# Nanobody designs against a bacterial helix-turn-helix domain-containing protein

Target sequence: MEPITMRVPEACRYVGISRSTLYVLIADGEIEIVKLGSSTLVLTDSLRKLIDRRREPTSDHAAKRDASVN

Starting nanobody, numbered sequentially along the chain: EVQLLESGGGEVQPGGSLRLSCAASGFTFSSYIMSWYRQAPGKQREWVSTIFTDSDAFYAESVKGRFTISRDNAKNTLYLQMSSLRAEDTAVYYCARGAEQPLYNPRRGRHVWGQGTLVTVKP

All structures and effects on binding described here are predictions, not measurements.

## Design 1: S35→M and F58→M

Problem: In the starting nanobody, S35 in CDR1 grazes target A27, and F58 in CDR2 rests against target Y23. What happens when both become methionine?

Solution: Predicted binding is reduced, so the start remains the best design so far. The complex cannot be modelled with confidence, leaving the cause unclear.

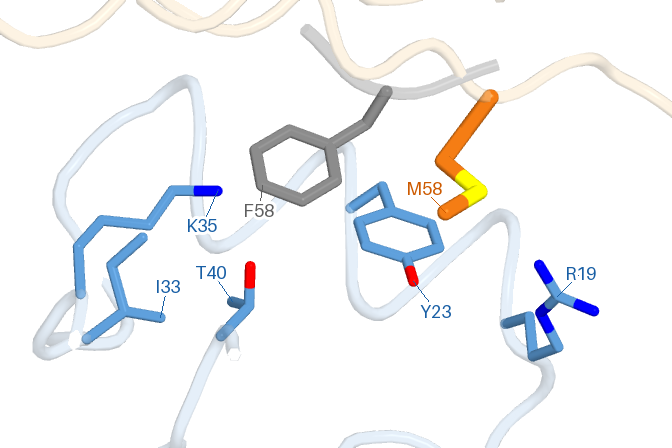
F58→M near target R19, Y23, I33, K35 and T40, with the old side chain gray, the new one orange and target residues blue. In every panel, a dashed line is a polar contact in that particular model; the discussion ignores those that don't recur across predictions.

## Design 2: G98→V and H111→Y

Problem: In CDR3, G98 lightly touches target A27, while H111 lies against target D28 and hydrogen-bonds to it. How do valine and tyrosine compare?

Solution: Predicted affinity decreases, and neither change is kept. No reliable pose emerges, though the larger side chains may crowd the target helix.

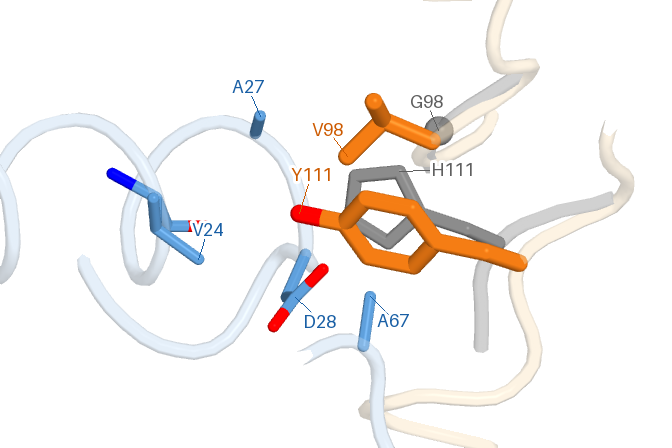
G98→V and H111→Y beside target V24, A27 and D28.

## Design 3: T50→S and D56→S

Problem: In CDR2, T50 brushes target A27, and D56 forms a salt bridge with target K35. What do two serines do?

Solution: Predicted binding is essentially unchanged, so the start is retained. Both serines only graze those partners. The pose shifts, bringing binder Y104 against target G29 and E30, and binder K64 near the similarly charged target R19. The salt bridge may be dispensable, or the new packing may offset its loss.

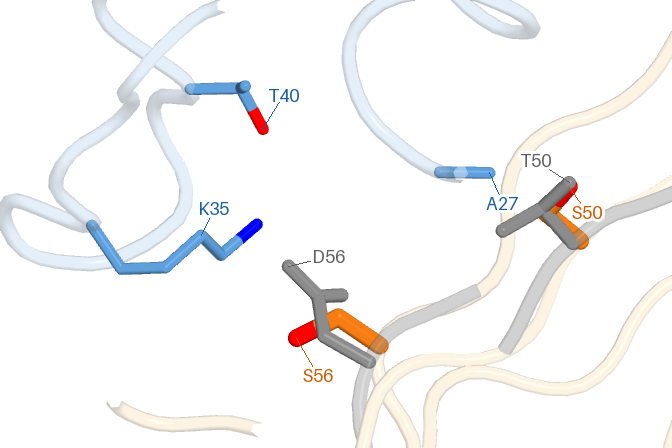
T50→S and D56→S with target A27, K35 and T40.

## Design 4: F52→W

Problem: F52 in CDR2 sits against the target's hydrophobic I26 and I33. How does a larger aromatic side chain fare?

Solution: Tryptophan is predicted to diminish binding and is dropped. The pose is uncertain, but the double ring may fit this patch less well.

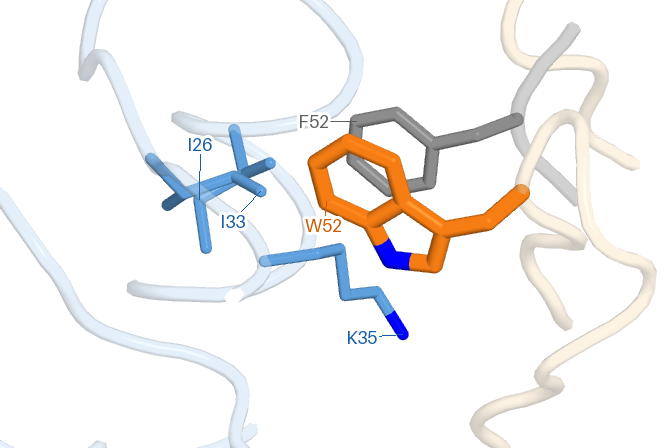
F52→W beside target I26, I33 and K35.

## Design 5: Y59→F and L103→Y

Problem: Y59 in CDR2 makes a backbone hydrogen bond to target R19, while L103 in CDR3 has no consistent target contact. What follows from phenylalanine and tyrosine here?

Solution: Predicted binding is improved, making this the best design so far. Neither new residue steadily touches the target, but the pose shifts. Binder Y104 meets target E30 and I31, and binder N105 forms a backbone-to-backbone hydrogen bond with target G29. The benefit may be indirect and cannot be assigned to either change.

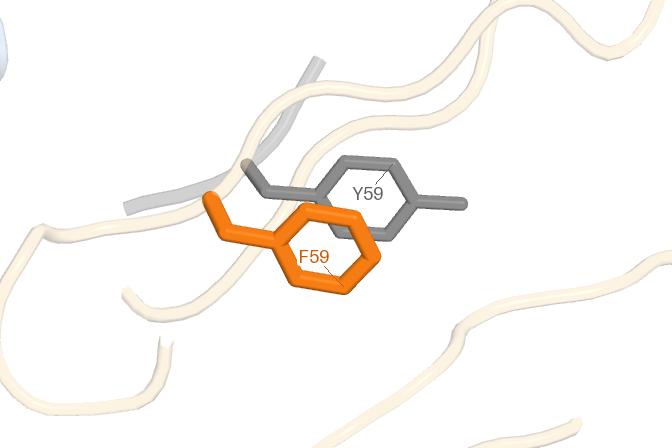
Y59→F, with no target residue close enough to show.

## Design 6: R108→L and H111→D

Problem: In CDR3, R108 skims target D28 and V69, and H111 hydrogen-bonds to D28. What if they become leucine and aspartate?

Solution: The pair is predicted to diminish binding and is set aside. L108 grazes target D28, D111 has no steady partner, and framework Y37 loses contact with target V24. Although binder R110 gains a salt bridge to D28, a more negative loop probably suits this acidic spot poorly.

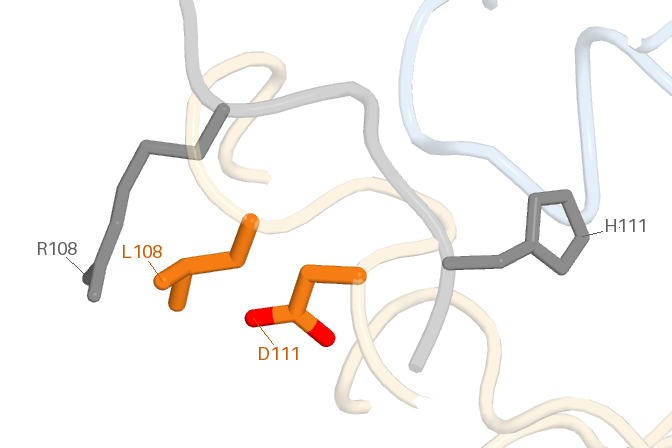
R108→L and H111→D, with no target residue near enough to draw.

## Design 7: G98→L and H111→M

Problem: Binder G98 just reaches target A27, and H111 hydrogen-bonds to target D28. How do two hydrophobic replacements perform?

Solution: Predicted affinity decreases, so design 5 stands. There is no dependable pose, but leucine may need too much room, and methionine is a poor hydrogen-bond partner for aspartate.

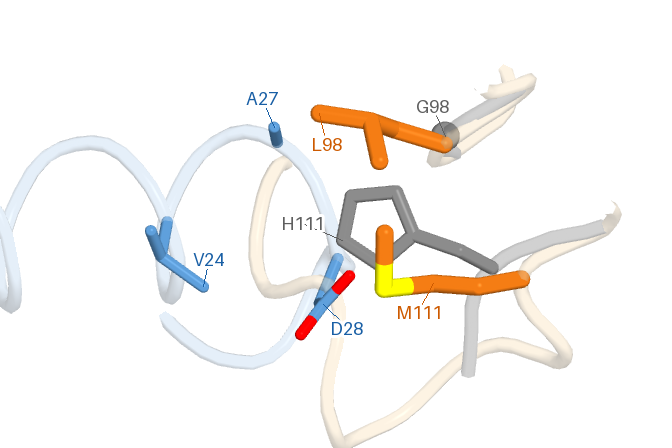
G98→L and H111→M near target V24, A27 and D28.

## Design 8: G98→M and Y103→Q

Problem: In CDR3, G98 brushes target A27, and Y103 lacks a steady partner. What is the effect of methionine and glutamine?

Solution: Predicted binding is reduced, and both changes are discarded. The nanobody cannot be placed confidently. As in designs 2 and 7, glycine's small size or flexibility may be missed.

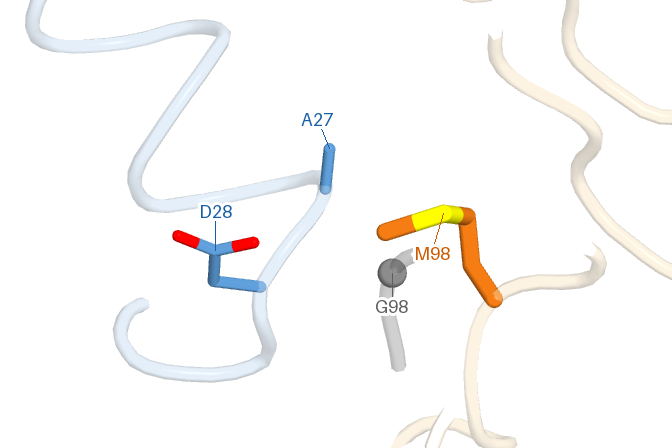
G98→M beside target A27 and D28.

## Design 9: F58→L and P106→N

Problem: Binder F58 contacts target Y23, and P106 in CDR3 leans on target R53. What do leucine and asparagine bring?

Solution: Predicted affinity decreases, leaving design 5 ahead. In a shifted pose, L58 still meets target Y23, and N106 grazes target E32. Binder Y103 gains contact with E32, but its neighbour Y104 leaves target E30, I31 and E32. Removing the rigid proline may disturb CDR3 packing.

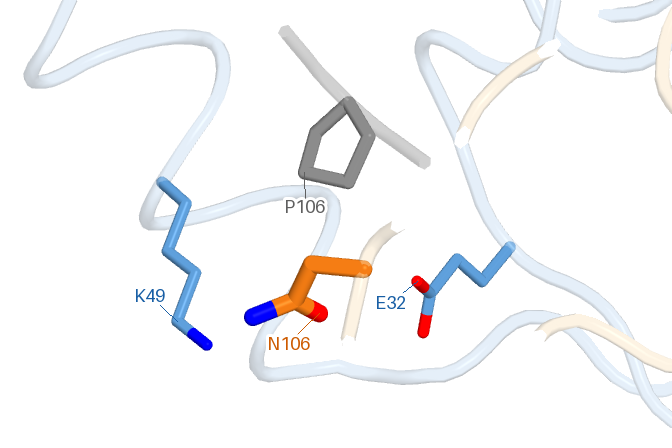
P106→N with target E32 and K49.

## Design 10: F58→L and Y103→Q

Problem: Binder F58 rests on target Y23, while Y103 has no persistent contact. How does the same leucine fare alongside glutamine at 103?

Solution: This pair is predicted to diminish binding and is not kept. No trustworthy pose explains why. Both changes have appeared in other unfavorable pairs, but neither has been tested alone.

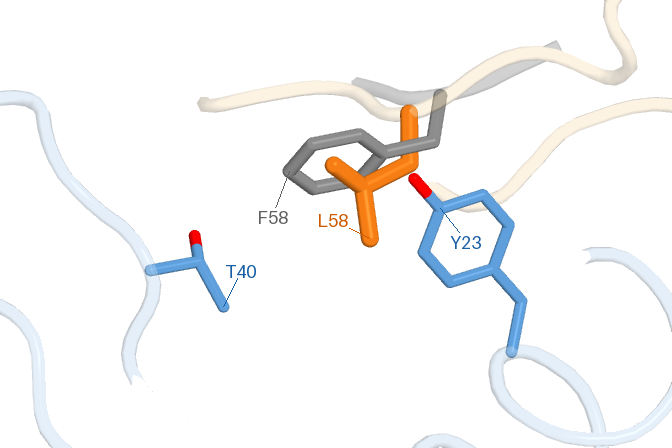
F58→L beside target Y23 and T40.

## Design 11: D56→W and A99→K

Problem: Binder D56 pairs with target K35, and A99 in CDR3 hydrogen-bonds to target A27, backbone to backbone. What happens with tryptophan and lysine?

Solution: Predicted binding is greatly reduced, and design 5 stays. The pose is unresolved. Backbone pairing requires a close approach, which a long lysine might obstruct, although tryptophan could also contribute.

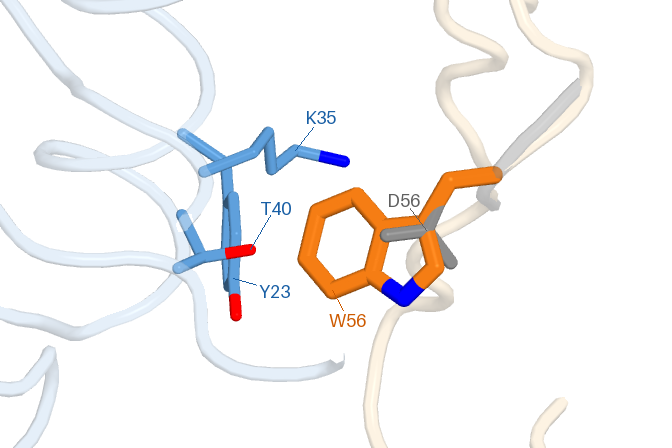
D56→W near target Y23, K35 and T40.

## Design 12: P106→R and H111→R

Problem: In CDR3, P106 lies against target R53, and H111 hydrogen-bonds to target D28. What if both become arginine?

Solution: Predicted affinity increases, and both changes are carried forward. R111 forms a salt bridge with target D28, while R106 has no steady contact. As the pose shifts, binder A99 settles against D28 and binder F58 against target T40, though binder N105 loses its bond to target G29. The new charge pair is a plausible cause, but its effect is not isolated.

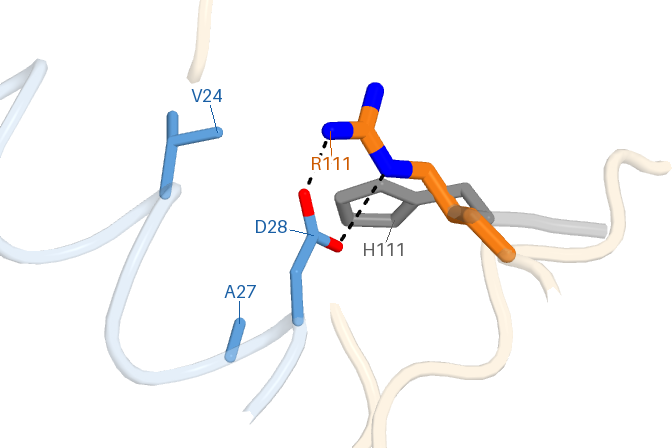
H111→R with target V24, A27 and D28.

## Design 13: F59→Y and R110→L

Problem: Binder F59 now makes a backbone hydrogen bond to target R19, and R110 in CDR3 has no stable partner. What comes of restoring tyrosine and introducing leucine?

Solution: Predicted binding is about the same, so design 12 is retained. Y59 keeps the bond, which needs no particular side chain, and L110 remains unengaged. Added packing of binder D56 with target K35, and binder R108 with target E30 and R53, brings no evident benefit.

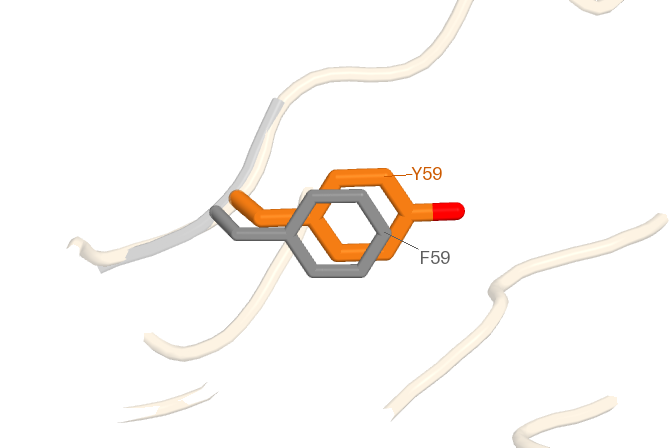
F59→Y, with no target residue within drawing range.

## Design 14: F52→W

Problem: Binder F52 now touches target K35 as well as I26 and I33. How does tryptophan fare in this setting?

Solution: Predicted affinity decreases again, and phenylalanine stays. W52 touches the same residues, so the contacts do not explain the loss. A poorer match in shape is possible.

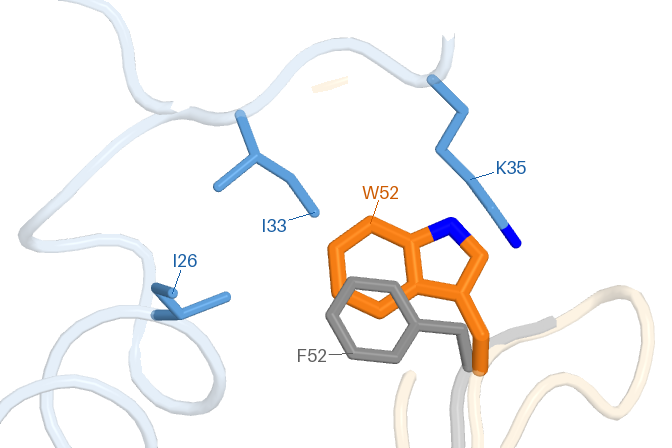
F52→W among target I26, I33 and K35.

## Design 15: F58→V

Problem: In CDR2, F58 lies against target Y23 and T40. What does a small, branched valine do?

Solution: Valine is predicted to boost binding, giving a new best design so far. V58 keeps target Y23 but loses T40, so extra contact is not the explanation. Valine's compact shape and preference for β-strands may help. Methionine and leucine were tried in earlier backgrounds with second changes, which limits comparison.

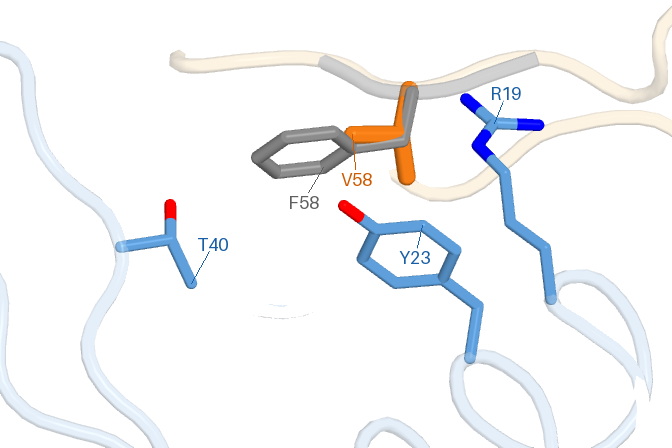
F58→V near target R19, Y23 and T40.

## Design 16: D56→I and G98→I

Problem: Binder D56 rests against target K35 in a salt bridge, and G98 grazes target A27. What is the effect of two isoleucines?

Solution: Predicted affinity decreases sharply, and neither is kept. No convincing pose is found. Since design 3 tolerates losing the salt bridge, crowding at binder position 98 is the stronger suspect.

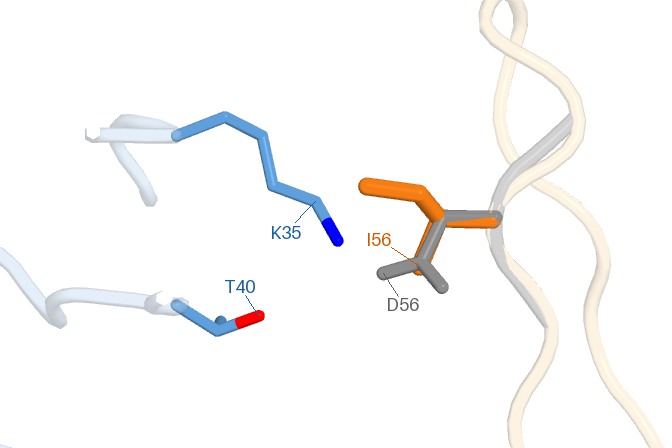
D56→I beside target K35 and T40.

## Design 17: F52→N and A99→F

Problem: Binder F52 covers target I26, I33 and K35, while A99 bonds to the backbone of target A27 and touches D28. How do asparagine and phenylalanine compare?

Solution: They are predicted to diminish binding greatly, so design 15 stands. The pose is unreliable, but asparagine may sacrifice hydrophobic packing, and a ring at 99 may block the backbone's approach.

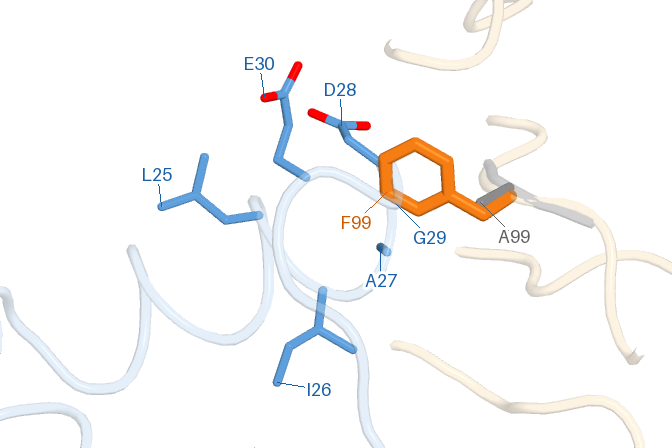
A99→F alongside target residues L25 to E30.

## Design 18: I33→W and F52→D

Problem: The binder's I33, in CDR1, contacts target A27, and F52 covers the target's I26, I33 and K35. What follows from tryptophan and aspartate?

Solution: Predicted binding is greatly reduced, and both are dropped. In a shifted pose, W33 reaches target Y23, I26, A27 and I33, and binder V58 meets target R19. Binder D52 and D54 replace D56 in salt bridges with target K35. However, framework Y37 and W47 lose target V24 and Y23, respectively. The new contacts apparently cannot make up for the lost aromatic packing.

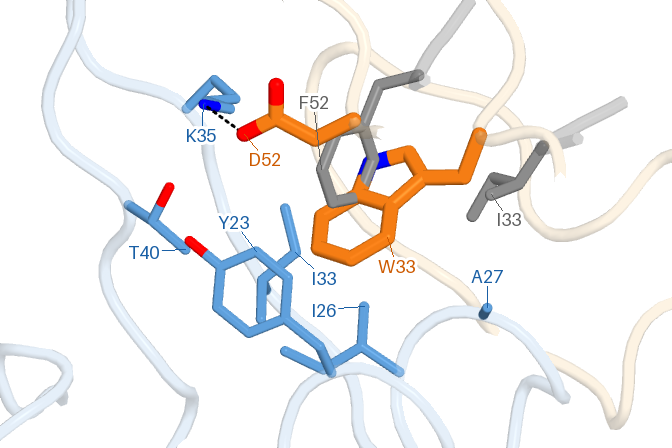
Binder I33→W and F52→D with target Y23, I26, A27, I33 and K35.

## Design 19: D56→W and R108→H

Problem: Binder D56 forms its salt bridge with target K35, and R108 has no lasting contact. What happens with tryptophan and histidine?

Solution: Predicted binding is roughly unchanged, and the pair is not adopted. W56 lies against target Y23, I33 and T40, while H108 stays unengaged. The pose shifts, and binder F59 loses its bond to target R19. New packing may balance the lost polar contacts, which suggests that A99→K is the main liability in design 11.

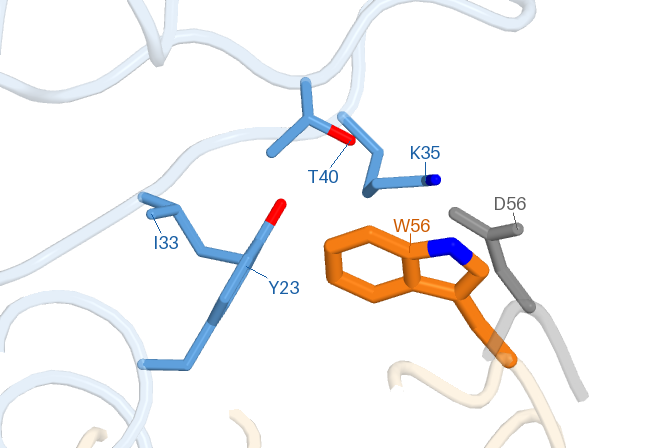
D56→W with target Y23, I33, K35 and T40.

## The best design overall

Design 15 carries Y59→F, L103→Y, P106→R, H111→R and F58→V. Its predicted binding is greatly improved over the start, and its interface is modelled with moderate confidence.

Final sequence: EVQLLESGGGEVQPGGSLRLSCAASGFTFSSYIMSWYRQAPGKQREWVSTIFTDSDAVFAESVKGRFTISRDNAKNTLYLQMSSLRAEDTAVYYCARGAEQPYYNRRRGRRVWGQGTLVTVKP

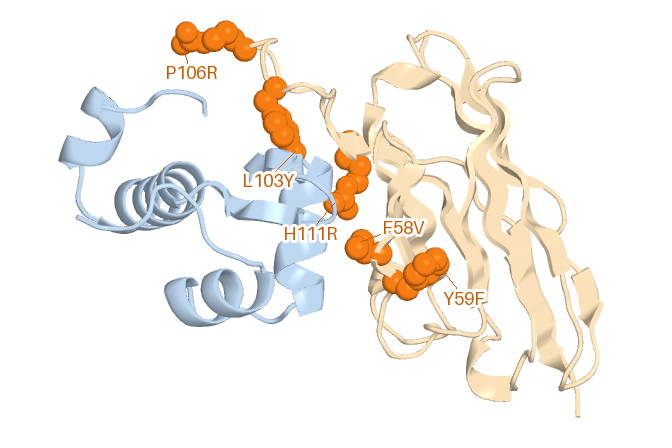
The final complex, with the target pale blue, the binder pale orange and side chains that differ from the start as orange spheres.

## What this target wants from a binder

The predictions favor hydrophobic cover over the target's helix and neighbouring strand. Framework W47 meets target S20, Y23 and V24, framework Y37 meets V24, and binder I33 meets target A27. At binder position 52, phenylalanine is preferred to tryptophan against target I26, I33 and K35. At 58, valine is preferred to phenylalanine against target Y23. Only these two preferences rest on single changes.

In CDR3, the predictions favor arginine at 111 opposite target D28, glycine at 98, and alanine at 99, whose backbone bonds to target A27. Binder Y103 ends up against target E32 and I33. Target R19 bonds to the backbone at binder position 59 and forms a salt bridge with framework E61, despite the nearby positive charge of binder K64. Binder position 56 seems more tolerant, as designs with serine or tryptophan there roughly match those with aspartate.

The predictions argue against bulk at binder positions 98 and 99, small polar residues at 52, and acidic or hydrophobic replacements at 111, although each of these warnings comes from paired changes.